# Mutating a minibinder against a bacterial recombinase

Target, a bacterial recombinase: MALTIAEKLQRQREKQKQSMERARAKQIAKMNDPEERQKRFKKQLQQQERQKAKPVAKKPTKKIASKGLKGRTPTAEERRIMDAIGRLPCIACWLHGRENPVISLHHVFGRVGERAHAYVLPLCCYHHDTLLEAEKRAQYPDMIPIHAKGKYGGKAQWKIHNGTEIELLFKVYNLAGLPLELLENIYPKHSEH

Starting binder: MLEVIKLGGYLVFKEDKDVNLAHPIHEIRSEEDVERLFARIEARISDPEDIEYAKEYVRRFYQ

Predicted structure:
């Protein structure tokens, strides 16, 4: 059944009202300083790079042998990408206005595939693989491990609070000063079967 | 200034210092999908002129 002209106009007026309300809410959210947060984030990155770069562990002459499905050593390009991203604080904490420089690298597509070591996110332990104390979970609903711990965490619950892993890859590449074109071969998960 | 870039299977909406969102291209197949993407654009992008630019890009892309 087609909409009448009056019904189309009423829908357009409702959309305009909703758009104006969203614009005002965005002004309020903008006053909560996304640009200020980004500036503070970048200052912390500069300080973190100076401090973390100094305690470079002495590299053993024997490299870690690959085991089973974890297979291979990063290429030189992958190592440069991991180093650049590894200097960032936790991207999930950053999304929620918190600055946490203690991170590990989460492999979005695992460690085995082509360019697997390039597709990494800097995550603190509570966003990566460590269960937050139960009494604190209501206060920090985003601080759930992307690697599930029983019924708690996992990618589905994680993305509700923190966004998709792919979207965050674009964010961390941009924040690390890496060309976004390095992500040109990323495709949505198996949607076309 | 907002840019909209096609990279891989995604439309990437970015400002100078931030990537605002990345939306799967295969999820832009109907008018309903476009409306959902418009809602994401409005939620993630603050400047009204950038919002309208992003929406116009999506309209042309969908056609």
């Amino acid at each position: 059944m087609a909409l009448t002209i009056a019904e189309k106009l009423q829908r357009q007026r409702e959309k305009q009202k909703q758009s104006m309300e969203r614009a005002r809410a965005k002004q309020i959210a903008k006053m909560n300083d996304p640009e200020e947060r980004q500036k503070r984030f970048k200052k912390q990155l500069q300080q973190q790079e100076r401090q973390k770069a100094k305690p470079v562990a002495k590299k053993p002459t024997k490299k870690i042998a690959s085991k089973g499905l974890k297979g291979r050593t990063p290429t030189a390009e992958e190592r440069r990408i991991m180093d650049a991203i590894g200097r960032l604080p936790c991207i999930a904490c950053w999304l929620h206005g918190r600055e946490n420089p203690v991170i590990s690298l989460h492999h979005v597509f695992g460690r085995v595939g082509e360019r697997a070591h390039a597709y990494v996110l800097p995550l603190c332990c509570y966003h990566h693989d460590t269960l937050l104390e139960a009494e604190k979970r209501a206060q920090y609903p985003d601080m759930i491990p992307i690697h599930a711990k029983g019924k708690y965490g996992g990618k589905a619950q994680w993305k509700i609070h923190n966004g998709t892993e792919i979207e965050l890859l674009f964010k961390v590449y941009n924040l690390a000063g890496l060309p976004l074109e390095l992500l040109e071969n990323i495709y949505p998960k198996h949607s076309e079967h | 200034m907002l840019e909209v870039i096609k990279l891989g299977g995604y439309l990437v909406f970015k400002e100078d210092k931030d990537v605002n969102l990345a939306h799967p291209i295969h999820e832009i197949r109907s008018e309903e999908d476009v409306e959902r993407l418009f809602a994401r654009i409005e939620a993630r992008i603050s400047d009204p002129e950038d919002i309208e630019y992003a929406k116009e890009y999506v309209r042309r892309f969908y056609q």

All structures and binding effects described here came from a prediction model, and none was measured in the laboratory.

## 1. Asp16→His/Glu42→Asp

The binder's loop residue Asp16 grazed target Asn174, while Glu42 in helix 1 had no stable target contact. Predicted binding was essentially unchanged, and the starting design remained the template. The pose shifted, but neither new residue engaged the target.

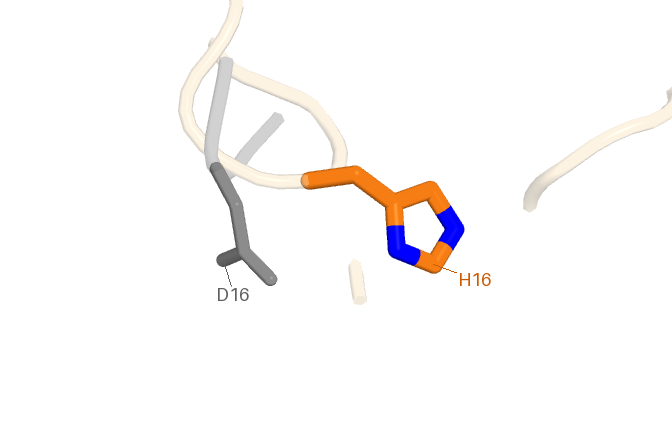
Asp16→His, with the old side chain gray and the new one orange; target residues, blue in other close-ups, are too distant to appear. Here and below, any dashes link polar atoms that lie close in one sampled model; the description keeps to bonds found in a majority of the models.

## 2. Asp18→Leu/Ala22→Ser

In strand 3, Asp18 formed a salt bridge with target Lys171. Ala22 lay against target Glu167 and Phe170, its backbone hydrogen-bonded to Glu167. The variant ranked far worse and could not be placed reliably. Losing the salt bridge or putting a hydroxyl beside an aromatic ring might have been responsible.

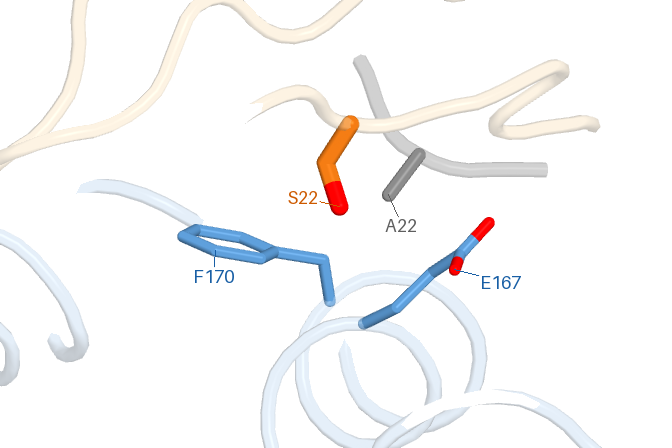
Ala22→Ser with target Glu167 and Phe170.

## 3. Asn20→Leu/Glu35→Asn

Asn20 in strand 3 brushed target Glu167, and Glu35 in helix 1 made no lasting contact. Predicted affinity stayed about level. Leu20 only skimmed target Glu167 and Lys171, probably burying too little surface to matter.

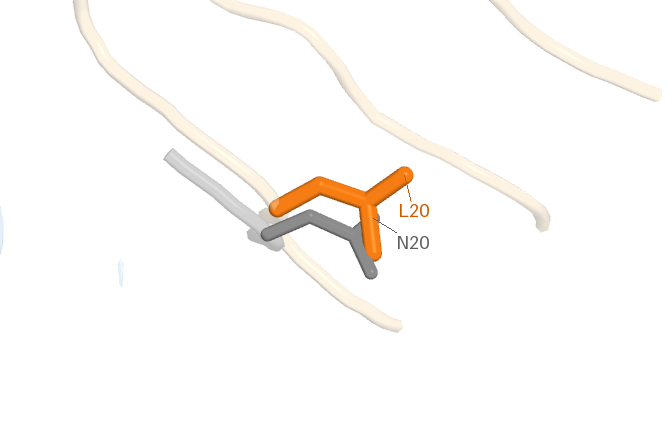
Asn20→Leu, with no target residue near enough to draw.

## 4. Val19→Tyr/Ala43→Asn

Val19 in strand 3 nestled among target Phe170, Lys171 and Asn174, with a backbone hydrogen bond to Lys171. Ala43 in helix 1 had no steady target partner. Predicted affinity decreased sharply, and no dependable pose emerged. Tyrosine was plausibly too bulky for the valine's site, although the two mutations were not separated.

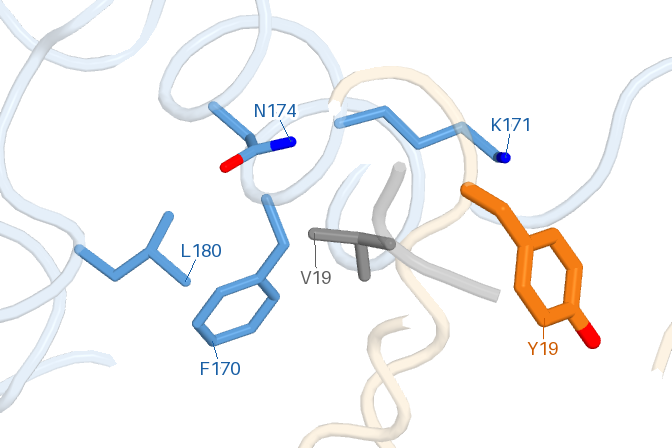
Val19→Tyr overlaid on the template's pose, with target Phe170, Lys171, Asn174 and Leu180.

## 5. Leu7→Ile/Asp18→Leu

Leu7 in strand 1 contacted target Phe170, Leu180 and Glu181, while Asp18 paired with target Lys171. This variant was predicted to bind better and became the template.

In a shifted pose, Ile7 kept those neighbors and added target Leu183. Leu18 only grazed target Asn174, but the backbone of binder Asn20 now bonded to Lys171. Isoleucine's branched side chain suits strands and may have fitted this hydrophobic patch better, though neither mutation was tested alone. Since Leu18 was tolerated here, Ser22 became the likelier problem in variant 2.

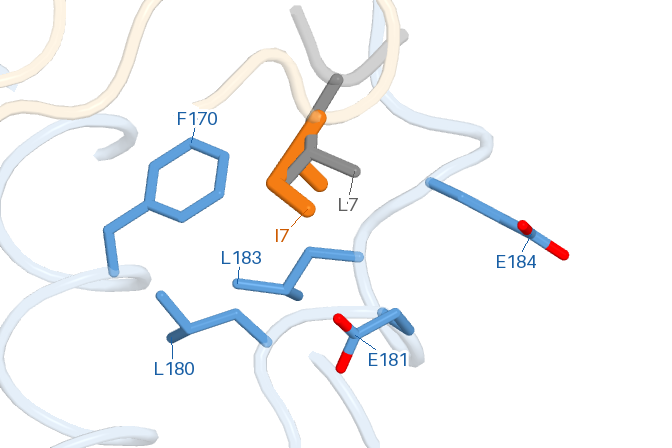
Leu7→Ile with target Phe170, Leu180, Glu181, Leu183 and Glu184.

## 6. Asp16→Tyr

In the new template, Asp16 had no persistent target contact. With tyrosine there, predicted binding was reduced. Tyr16 found no partner either, but the pose moved, and binder Gly9 and Tyr10 lost their contacts with target Ile186. The cost therefore seemed indirect.

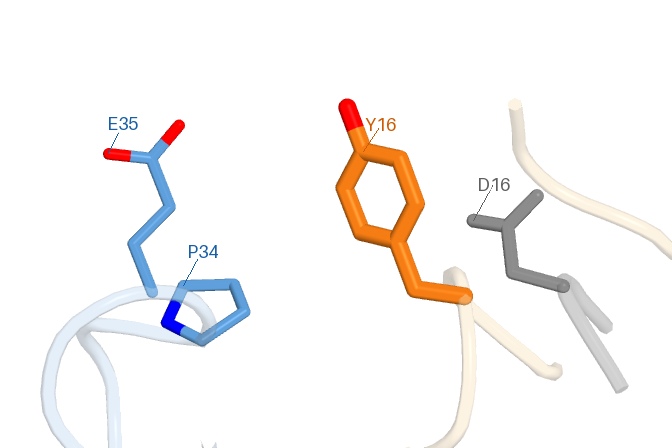
Asp16→Tyr with target Pro34 and Glu35.

## 7. Arg44→Asn

Arg44 in helix 1 formed a salt bridge with target Glu167 but also lay near the positive charge of target Lys171. Predicted affinity increased, and the mutation was carried forward.

Asn44 lightly touched target Lys26 and Lys30. As the binder resettled, its Lys14 hydrogen-bonded to target Asn174, its Leu18 reached target Trp94, and its Ala22 regained packing against Glu167. Relief from charge repulsion, together with these contacts, may have outweighed the lost salt bridge.

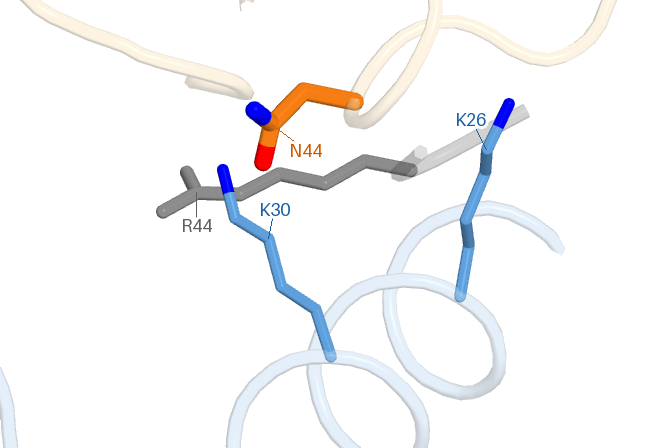
Arg44→Asn with target Lys26 and Lys30, the old binder overlaid on the new pose.

## 8. Ser46→Asp

Loop residue Ser46 rested against target Lys26. The variant ranked about the same, so the template was retained. Asp46 formed a salt bridge with the target's Arg40, while binder Lys14 exchanged its bond to Asn174 for contact with target Leu180. Gains and losses apparently balanced.

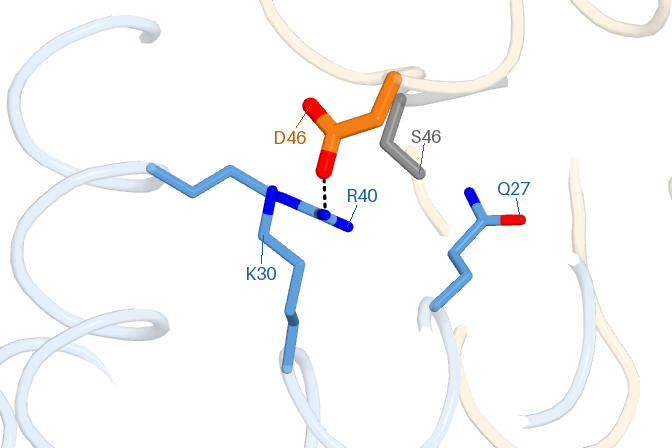
Ser46→Asp with target Gln27, Lys30 and Arg40, the old binder overlaid on the new pose.

## 9. Ile5→Leu/Tyr53→Ala

Ile5 in strand 1 just reached target Leu180, and Tyr53 in helix 2 had no stable target contact. Predicted affinity was much higher, and both mutations entered the template.

Leu5 still only brushed Leu180, and Ala53 stayed unengaged, but the backbones of binder Glu42 and Ile45 gained hydrogen bonds to target Lys30. Contacts at the mutated sites did not explain the gain. Either mutation might have adjusted the binder's internal packing.

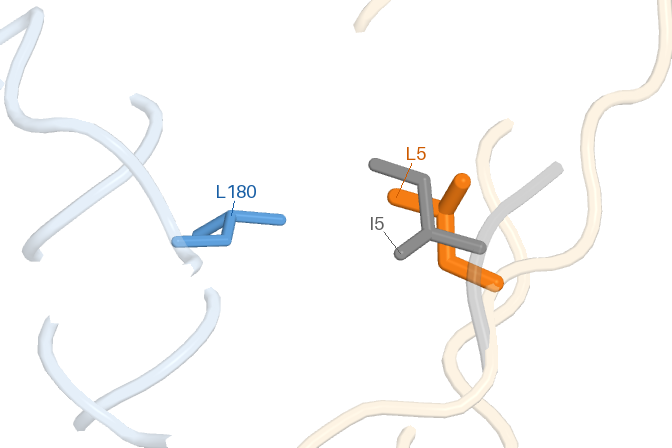
Ile5→Leu with target Leu180.

## 10. Gly8→Met

Gly8, in the loop after strand 1, shared a backbone-to-backbone hydrogen bond with target Tyr187. The variant was predicted to bind far worse and had no reliable pose. This turn probably needed glycine's small size or its unusual range of backbone angles.

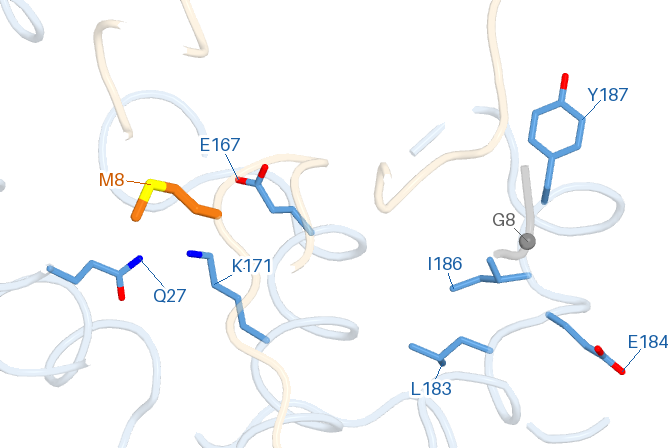
Gly8→Met overlaid on the template's pose, with target Gln27, Glu167, Lys171, Leu183, Glu184, Ile186 and Tyr187.

## 11. Val19→Ala/Arg36→Ser

Val19 sat against target Phe170, Lys171 and Asn174, while Arg36 in helix 1 lay near the like-charged target Arg50. Predicted binding was greatly reduced.

Ala19 made a backbone hydrogen bond to Lys171 but lost the valine's packing, and Ser36 had no steady contact. Binder Tyr10, Leu18 and Ala22 also lost interactions. Because removing a repulsion should help, the smaller residue at 19 was the likelier cause. Together with variant 4, this suggested a site sized for valine.

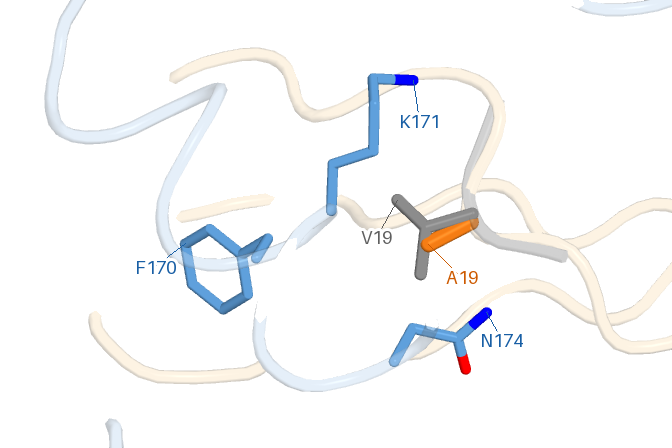
Val19→Ala with target Phe170, Lys171 and Asn174, the old binder overlaid on the new pose.

## 12. Val12→Leu

Val12 in strand 2 leaned on target Phe170. The leucine variant ranked worse. Leu12 still touched Phe170, but the pose shifted, separating binder Leu18 from target Ala23 and Arg24 and breaking the bond from binder Glu42 to Lys30. The longer side chain may have levered the binder away from these contacts.

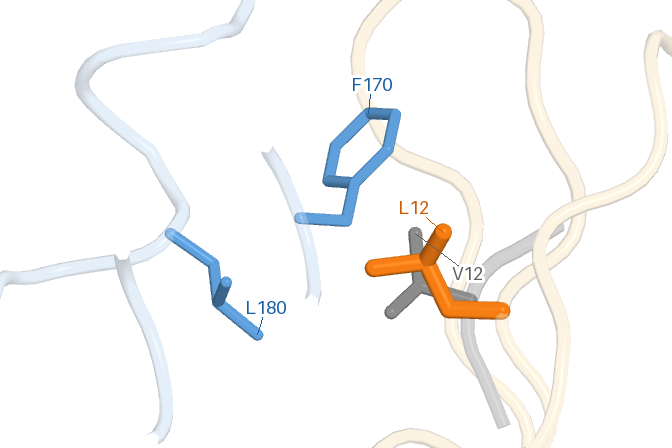
Val12→Leu with target Phe170 and Leu180.

## 13. Ser46→Asp

This mutation recurred on the template containing Leu5 and Ala53, where Ser46 still touched target Lys26. Predicted affinity was lower. Asp46 again paired with the target's Arg40, but binder Lys14 lost its bond to Asn174, and Leu18 left target Ala23 and Arg24. This template apparently had more to lose from a shifted pose than the one used for variant 8.

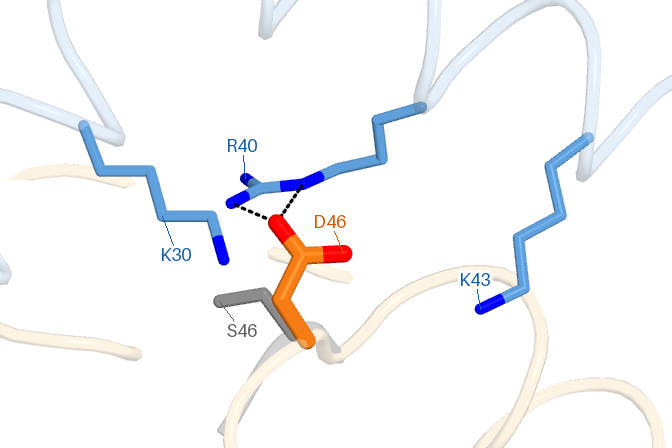
Ser46→Asp with target Lys30, Arg40 and Lys43, the old binder overlaid on the new pose.

## 14. Val12→Met/Asp16→Pro

Val12 contacted target Phe170, and Asp16 now skimmed target Ser19, Ala23 and Lys26. The pair ranked far worse, with no trustworthy placement. Methionine may have crowded Phe170, or proline may have distorted the loop.

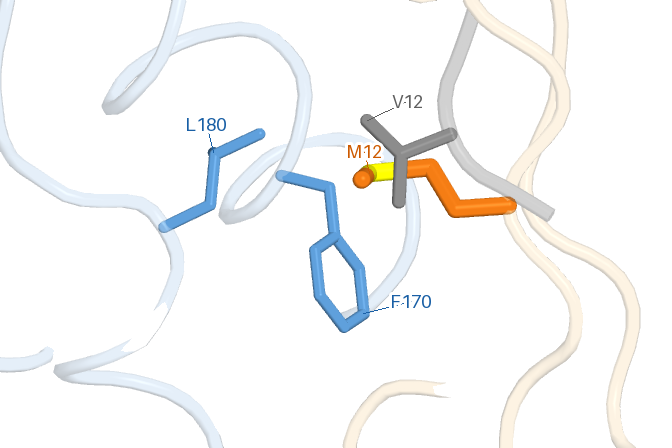
Val12→Met with target Phe170 and Leu180.

## 15. Val12→Met/Ala22→Glu

Val12 and Ala22 both touched target Phe170, and Ala22 also contacted and hydrogen-bonded to target Glu167. Predicted affinity decreased steeply, and the pose was again uncertain. Glu22 would bring bulk and negative charge beside Glu167, but Met12, shared with variant 14, could also have been responsible.

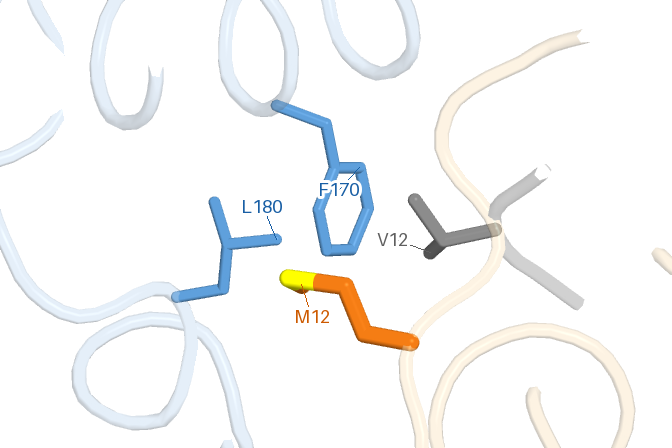
Val12→Met overlaid on the template's pose, with target Phe170 and Leu180.

## 16. Glu15→Leu

Glu15 in strand 2 made only marginal contact with target Ala23. With leucine, the design was predicted to bind much worse. Leu15 had no steady partner, and a shift in pose removed binder Leu18's contacts with target Ala23 and Arg24, along with binder Glu42's bond to Lys30. Glutamate's own faint contact did not account for so large an effect.

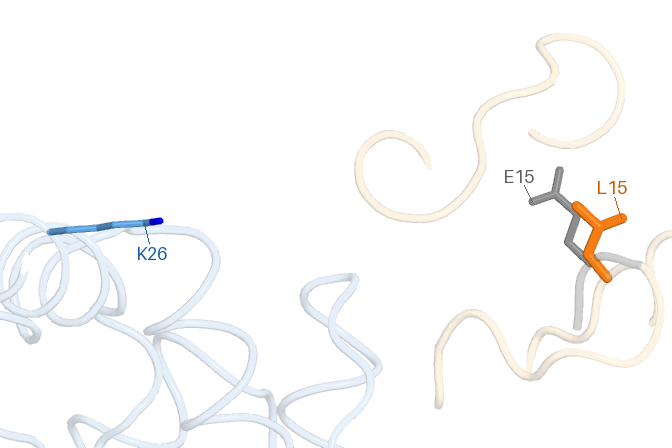
Glu15→Leu with target Lys26.

## The best design and what the target favors

Variant 9 was the best overall and ranked far better than the start. It carried Ile5→Leu/Leu7→Ile/Asp18→Leu/Arg44→Asn/Tyr53→Ala, and its interface was predicted with confidence.

Final sequence: MLEVLKIGGYLVFKEDKLVNLAHPIHEIRSEEDVERLFARIEANISDPEDIEAAKEYVRRFYQ

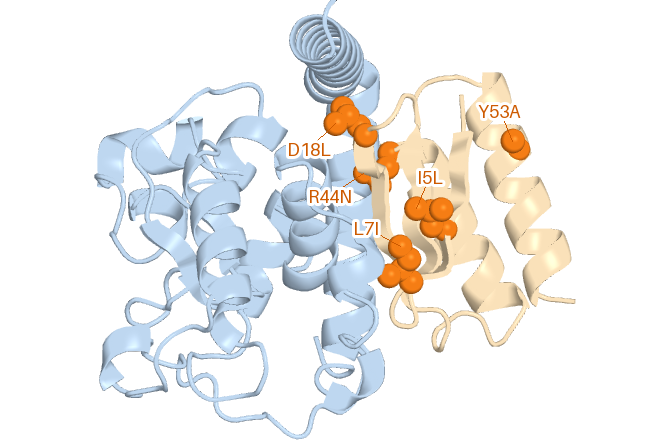
The final complex, with the target pale blue, the binder pale orange and the side chains that differ from the start as orange spheres.

The predictions favored a closely fitted hydrophobic face around target Phe170, built from binder Ile7, Tyr10, Val12, Val19 and Ala22. This meant branched aliphatic side chains at 7, 12 and 19 and a very small one at 22, beside an aromatic residue at 10 that was never varied. Binder Leu18 covered a second patch at target Ala23, Arg24 and Trp94.

Backbone hydrogen bonds tied binder Gly8, Lys17, Asn20 and Ala22 to target Tyr187, Asn174, Lys171 and Glu167, respectively, and binder Glu42 and Ile45 to target Lys30. The binder's Arg40 paired with Glu167, whereas neutral asparagine was preferred to arginine at 44.

The predictions argued against bulk at binder positions 8 and 12, leucine at 15, tyrosine at 16 and, in the final template, aspartate at 46. Paired mutations also cautioned against resizing Val19 or making Ala22 polar. Overall, they favored preserving the fit across both patches over adding an isolated contact.